Mutating a nanobody against a molybdopterin synthase subunit

The nanobody covers a largely hydrophobic patch of beta strands, the neighbouring loops and the C-terminal tail of its target, the molybdopterin synthase sulfur carrier subunit from unclassified Porticoccaceae. All structures and binding outcomes here are computed predictions, and none comes from an assay.

Target sequence: MIKLLFFGRLGDFAGDVAPQIEATEGLTPALVRESLAADYPALAAELSQPQVLVSLDQRIARWDQVISDGAELAFLPPVTGG

Starting nanobody: EVQLQASGGGLVQPGGSLRLSCAASGISFDLDFLSWYRQAPGKQREVVATIGSGGRKFYQDSVEGRFTISRDMAKNTVYLQMNSLKPEDTAVYFCNALDDSGDYRDYWGQGTQVTVSS

Predicted complex (target, then binder):
Amino acid sequence: MIKLLFFGRLGDFAGDVAPQIEATEGLTPALVRESLAADYPALAAELSQPQVLVSLDQRIARWDQVISDGAELAFLPPVTGG
Amino acid sequence: EVQLQASGGGLVQPGGSLRLSCAASGISFDLDFLSWYRQAPGKQREVVATIGSGGRKFYQDSVEGRFTISRDMAKNTVYLQMNSLKPEDTAVYFCNALDDSGDYRDYWGQGTQVTVSS
């Protein structure tokens, strides 16, 4: 299982999203975002904004990084481009 | 007016340490997220460390175990303790404060230069 956390305003869009999801082979943060779009289209749109960060076990990660079983995936709200 | 004042940069040898500070005025650091970013010459600005509400900390993989982000609410200041510095840590470091309330607005400090060289 993979734990899901949504920080800041992203949590306002998460509603009743399950706090854990099944770990599948080759799962990435980008694929998790895509999988949420069917039932949570507003959340998926927010997660697609530029500068939204993802972390795996409190390490900033790439959106195409493979998620290990038992990891914690967190989505952090975006900053401006400065 | 909100202002962030980053300081503490300098020239150090590899393996050395520096502590960056970012003091705020016009805003309280009980905001949702405080971050340090860095930008090396010719590269895009990248996140180094973030501390969120509740004190949860997140680090870029290349600095995990070497850098520590912290905050002092009484001093309205966020810190980046940088240990075991490497030449690849050379960059201008910027602090960012994200206010996830109301209008969803963030603020950037001016950069402070960190140079790690023999």

Residues are numbered sequentially along each chain, without an antibody scheme. Every mutation is in the binder, and each mutant is compared with its parent, the best design so far.

The first mutant, G52V, changes a CDR2 glycine with no steady target contact. Predicted binding is stronger, and this becomes the parent. Val52 rests against target Phe7, probably adding hydrophobic contact where glycine has no side chain to offer.

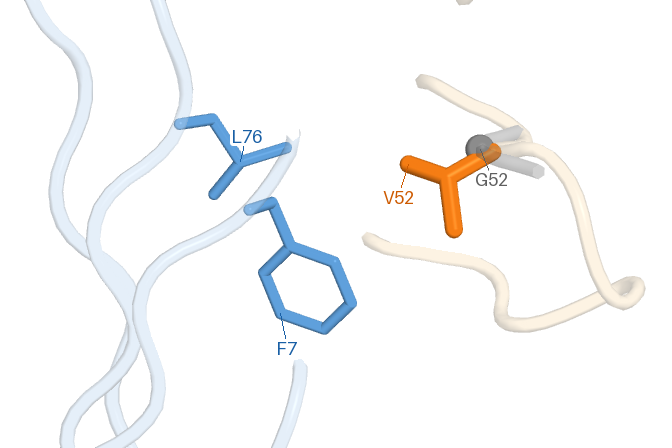
G52V beside target Phe7 and Leu76, with old side chains gray, new ones orange and target residues blue. Throughout, dashed lines are the polar contacts of just the one model drawn; the discussion ignores those that don't recur across predictions.

D106Y replaces a CDR3 aspartate that touches target Val79 and Thr80 and hydrogen-bonds to the threonine's backbone and side chain. The mutant ranks far worse. Tyrosine lies along target Pro78 to Thr80 without those bonds, and binder Asp100 and Tyr104 lose theirs too. Packing seems a poor substitute for polar anchoring of the tail.

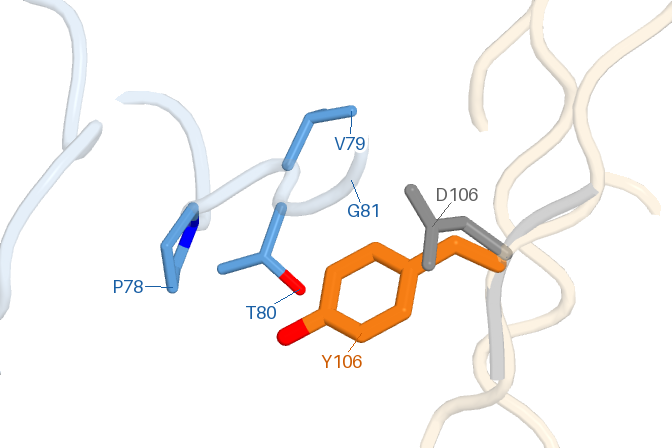
D106Y with target Pro78, Val79, Thr80 and Gly81.

D100Y alters another CDR3 aspartate, which meets target Gly8 and bonds to the backbone of Arg9. It is predicted to impair binding. Tyrosine keeps the Gly8 contact but loses the bond, which apparently outweighs a new one from binder Arg45 to target Thr80.

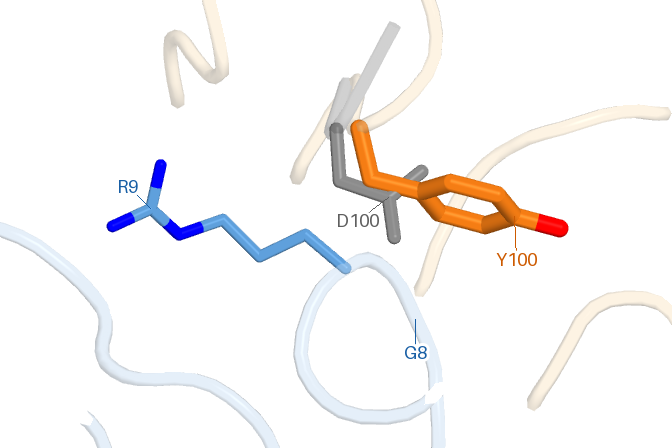
D100Y near target Gly8 and Arg9.

N96R lengthens a CDR3 residue that sits against target Val79. Predicted binding is much weaker. Arginine still reaches Val79, but binder Tyr104 and Asp106 lose packing on the tail, suggesting that the long, charged side chain crowds its neighbours.

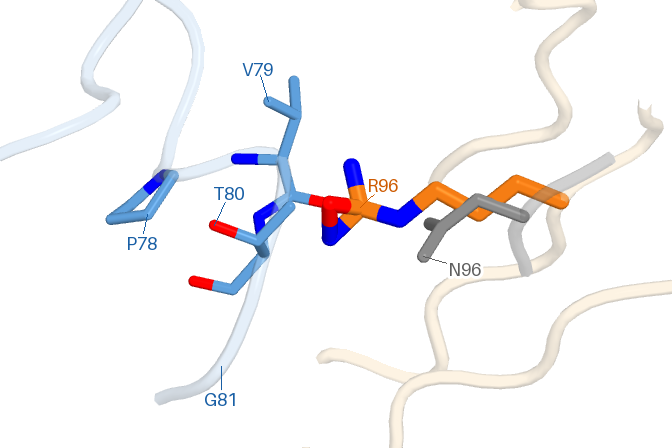
N96R alongside target Pro78 to Gly81.

K57L/D100W changes CDR2 Lys57, whose backbone bonds to target Gln58, and Asp100, which bonds to target Arg9. This mutant ranks worse. Leucine preserves the backbone bond. Tryptophan touches target Gly8 and Arg9 without bonding, and binder Tyr104 lets go of target Pro77 and Pro78, perhaps displaced by the large ring.

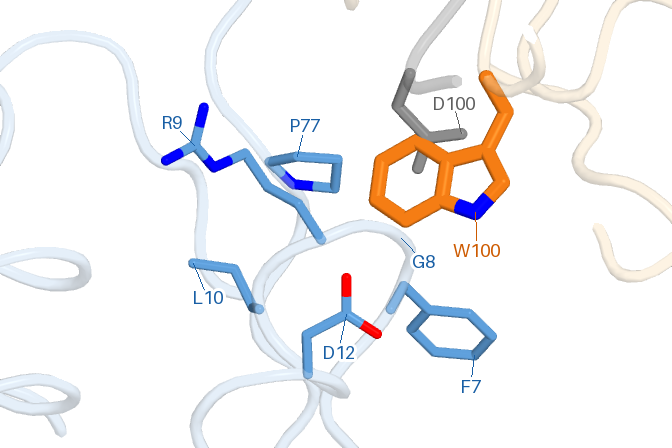
D100W among target Phe7 to Leu10, Asp12 and Pro77.

Y59F/L98V alters CDR2 Tyr59, paired backbone to backbone with target Gln58 and Ile60, and CDR3 Leu98, which leans on target Pro77. A weaker binder is expected. The pairing survives, while valine only grazes target Val79, so the lost proline contact is a plausible cause.

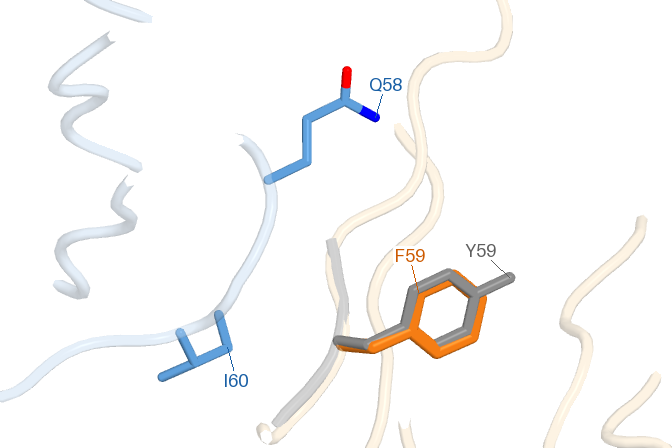
Y59F next to target Gln58 and Ile60.

V52I/Y59E/N96Y changes the residues facing target Phe7, the Gln58 to Ile60 loop and Val79, respectively. It ranks far worse. All three keep their contacts and binder Gln60 gains one with target Ile60, but binder Asp106 slips off Val79. That echoes N96R and may reflect bulk at position 96, though no mutation is isolated.

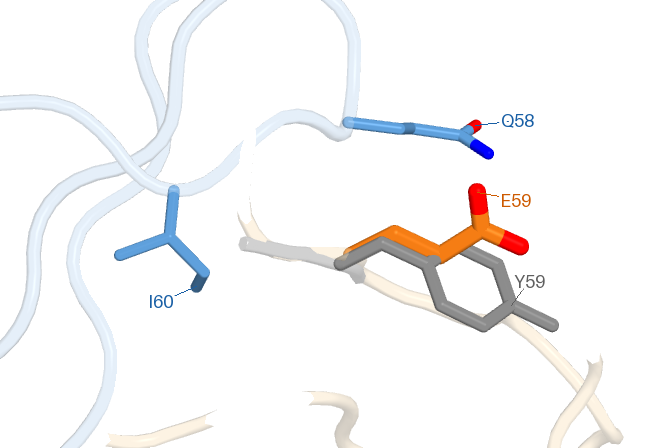
Y59E with target Gln58 and Ile60.

Y59G/L98F/Y104H changes the backbone-paired Tyr59, Leu98 on target Pro77, and CDR3 Tyr104, which touches target Arg9, Pro77 and Pro78 and bonds to the Pro78 backbone. Predicted binding is far weaker. Glycine still pairs, but phenylalanine merely brushes the target, histidine keeps only Arg9, and binder Trp108 leaves target Val79. A looser hold on the tail may contribute.

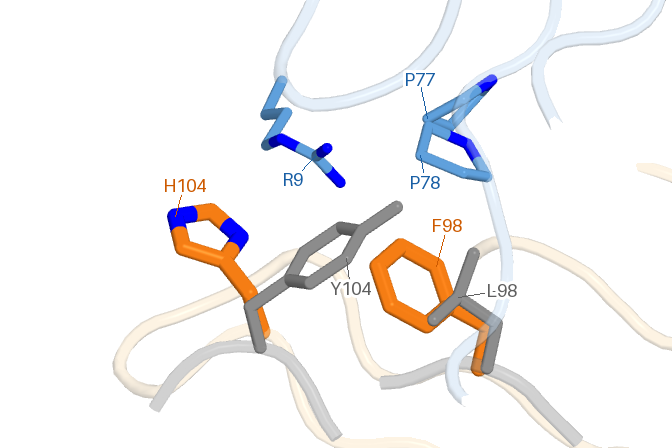
Y104H and L98F by target Arg9, Pro77 and Pro78.

R56Y/L98A/R105E replaces CDR2 Arg56, which bonds to target Gln58 and forms a salt bridge with Glu72, along with Leu98 on target Pro77 and CDR3 Arg105, which has no stable contact. The mutant ranks far worse. It cannot be placed reliably on the target, so contacts offer no explanation.

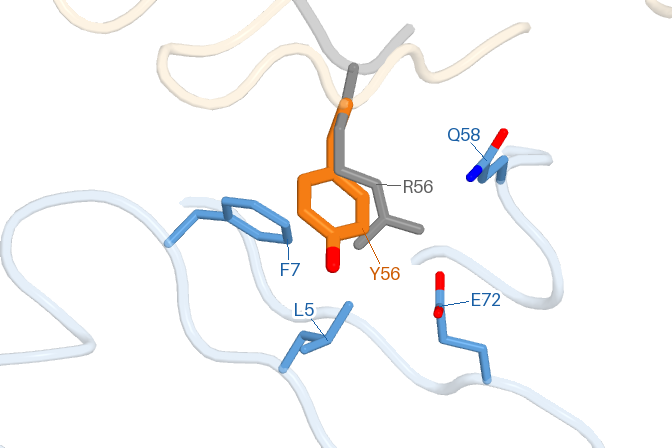
R56Y with target Leu5, Phe7, Gln58 and Glu72.

F33I/R56V/Y104V shrinks CDR1 Phe33, which covers target Phe7, Gly8, Leu76 and Pro77, as well as the salt-bridging Arg56 and the tail-binding Tyr104. Predicted binding is about unchanged, and the parent stays. The new residues touch only target Pro77, Gln58 and Arg9, respectively, and binder Lys57 loses its bond. New bonds from binder Arg45 to the backbone of target Thr80 and Gly81 may compensate.

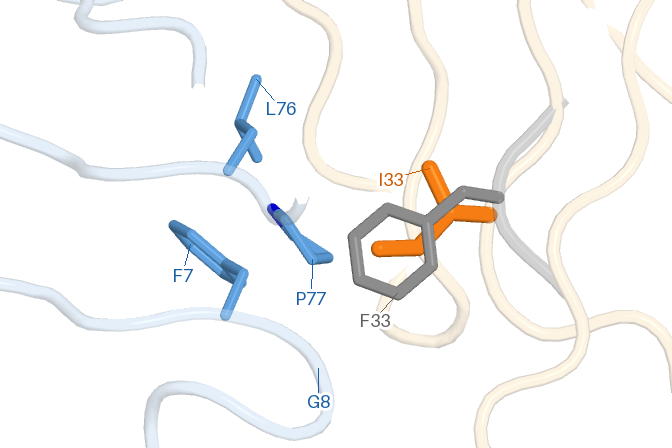
F33I facing target Phe7, Gly8, Leu76 and Pro77.

F33L/Y59F changes the ring covering that same patch and the backbone-paired tyrosine. It ranks about level and is not kept. Leucine retains only target Pro77, the pairing holds, and binder Arg45 bonds to target Gly81, again a possible compensation. Y59F looks tolerable here, which points toward L98V in the earlier pair.

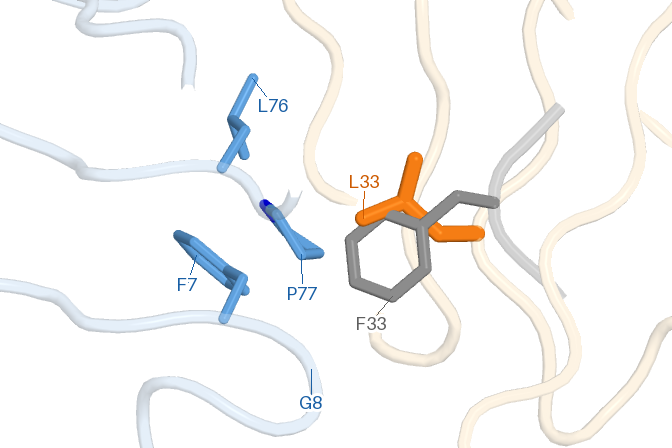
F33L beside target Phe7, Gly8, Leu76 and Pro77.

Y59W/G102P alters the tyrosine paired with target Gln58 and Ile60 and a CDR3 glycine with no lasting contact. It is predicted to improve binding and becomes the parent. Tryptophan keeps the pairing and adds packing against target Gln58 and Arg59. Proline makes no steady contact but may stiffen CDR3, so either mutation could be responsible.

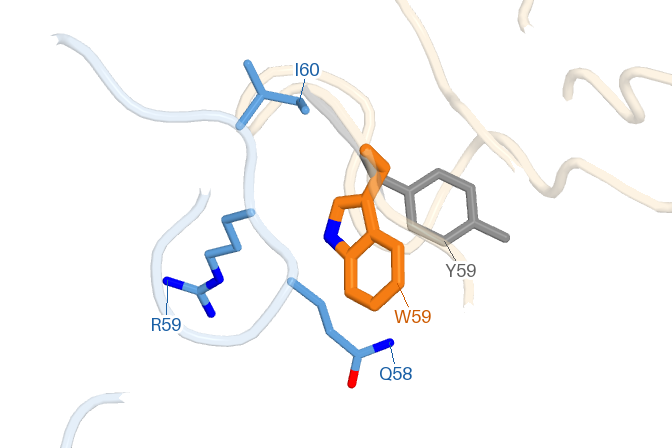
Y59W along target Gln58, Arg59 and Ile60.

F33W/L98F/Y104F changes three residues that all touch target Pro77. A much weaker binder is expected. Trp33 keeps its partners, Phe98 shifts to target Pro78 and Val79, and Phe104 loses Pro78 and its hydrogen bond. Binder Asn96 and Asp100 also lose contacts, as if the larger rings push CDR3 out of place.

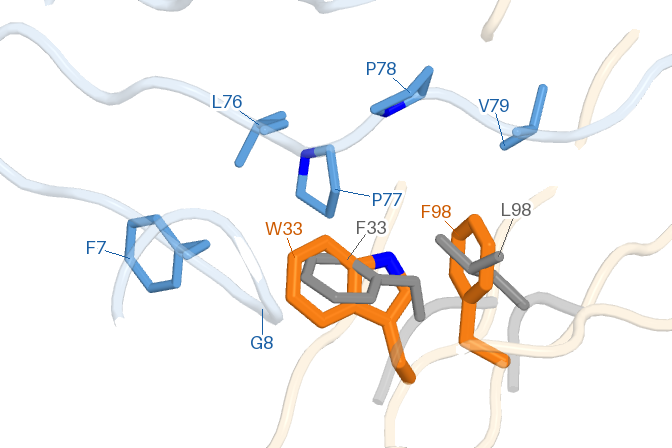
F33W and L98F with target Phe7, Gly8 and Leu76 to Val79.

V52W/K57Y/D106I changes the partners of target Phe7, Gln58 and the Val79 to Thr80 stretch, respectively. Predicted binding is weaker. Those contacts persist, but isoleucine makes no hydrogen bonds to Thr80, a likely cost. Binder Phe33 and Asn96 also lose packing, and binder Asp61 loses its salt bridge with target Arg59.

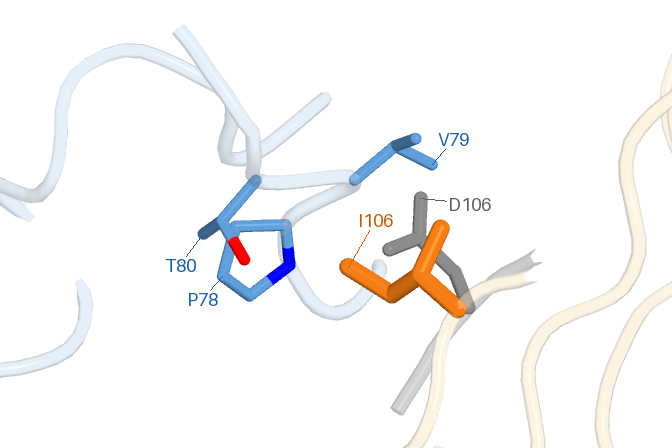
D106I near target Pro78, Val79 and Thr80.

L31E/S101G alters a CDR1 and a CDR3 residue, neither in steady contact with the target. It ranks about the same, leaving the parent in place. The new residues also stay clear of the target, which may explain the indifference.

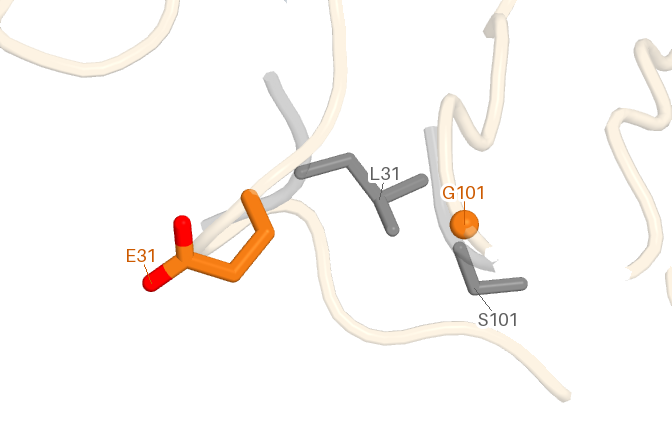
S101G and L31E, with no target residue close enough to draw.

R56T replaces the arginine that forms a salt bridge with target Glu72. Predicted binding hardly changes, and the parent is retained. Threonine rests on target Gln58 instead, suggesting that the bridge is dispensable.

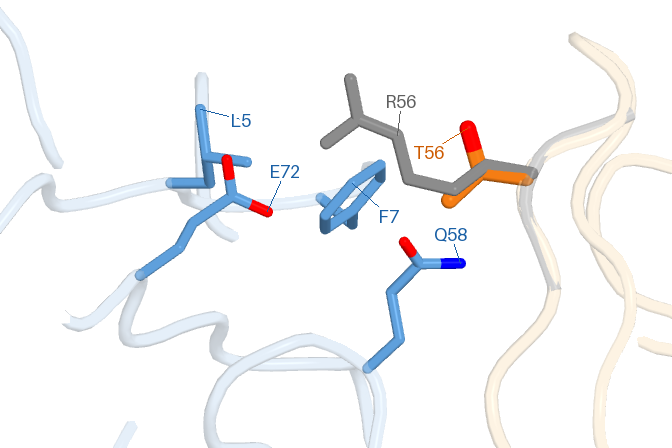
R56T among target Leu5, Phe7, Gln58 and Glu72.

L31E/D32V/S101G revisits an earlier pair and adds a change at CDR1 Asp32, which likewise lacks a steady contact. The mutant ranks better and becomes the parent. Since the pair alone is neutral, D32V makes the difference in this background. None of the new residues engages the target, so the effect may be indirect, through charge or loop shape.

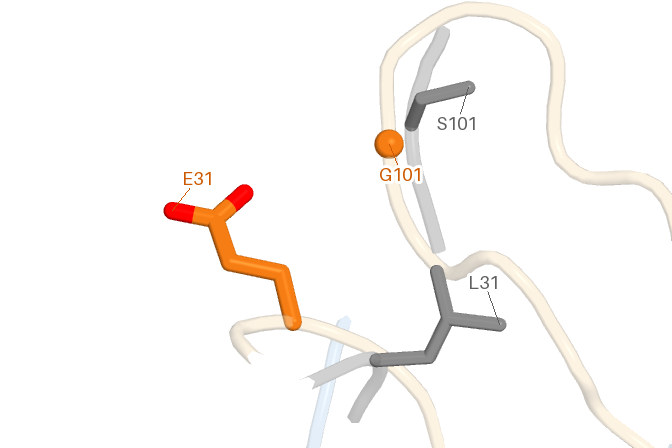
S101G and L31E, without any target residue near enough to show.

F33Q/W59Q/D106W changes Phe33 on target Phe7, Gly8 and Pro77, Trp59 on the target's Gln58 loop, and Asp106 on its tail. It is predicted to impair binding greatly. Gln33 keeps only Pro77, Gln59 only the backbone pairing, and Trp106 loses the bond to the side chain of target Thr80. These losses apparently outweigh contacts gained by binder Arg56 and Leu98.

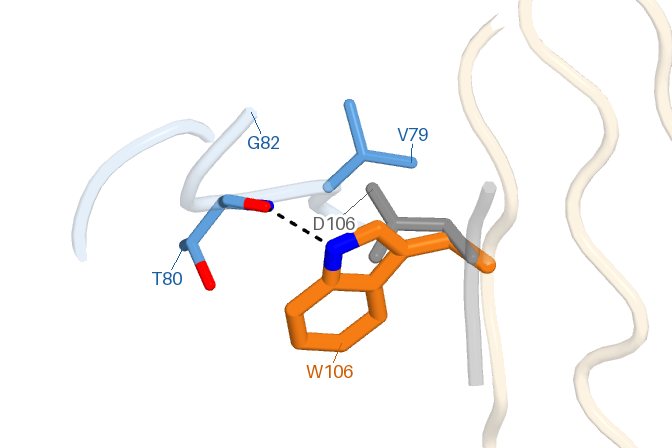
D106W by target Val79, Thr80 and Gly82.

The best design overall carries L31E/D32V/G52V/Y59W/S101G/G102P. It ranks far better than the start, and its interface is predicted with confidence.

Final sequence: EVQLQASGGGLVQPGGSLRLSCAASGISFDEVFLSWYRQAPGKQREVVATIVSGGRKFWQDSVEGRFTISRDMAKNTVYLQMNSLKPEDTAVYFCNALDDGPDYRDYWGQGTQVTVSS

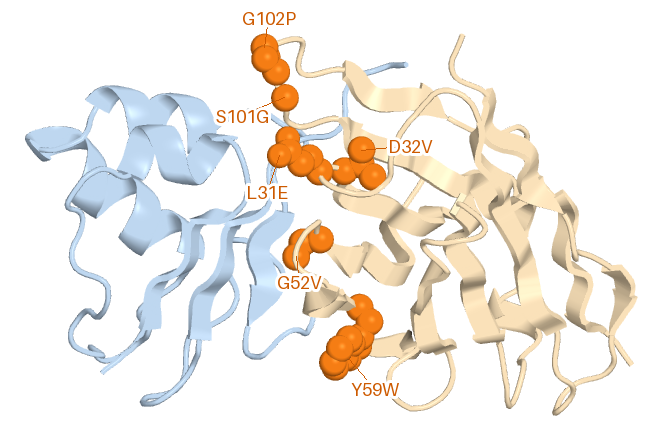
The final complex, with the target pale blue, the binder pale orange and side chains that differ from the start as orange spheres.

The predictions favor a binder that covers the target's strands with hydrophobic side chains, including Val52 and Phe58 against target Phe7, and pairs its backbone with target Gln58 and Ile60. At binder position 59 they favor tryptophan, at least alongside Pro102. In CDR3 they prefer short hydrogen-bonding aspartates at 100 and 106, for target Arg9 and Thr80, with a compact Asn96 and probably leucine at 98 against the tail.

Binder Arg56 is replaceable, Phe33 and Tyr104 can shrink in some combinations, and valine at 32 appears to help from outside the interface. The changes to avoid are those that put bulky residues at 96 or 98, or trade the aspartates' hydrogen bonds for larger hydrophobic side chains.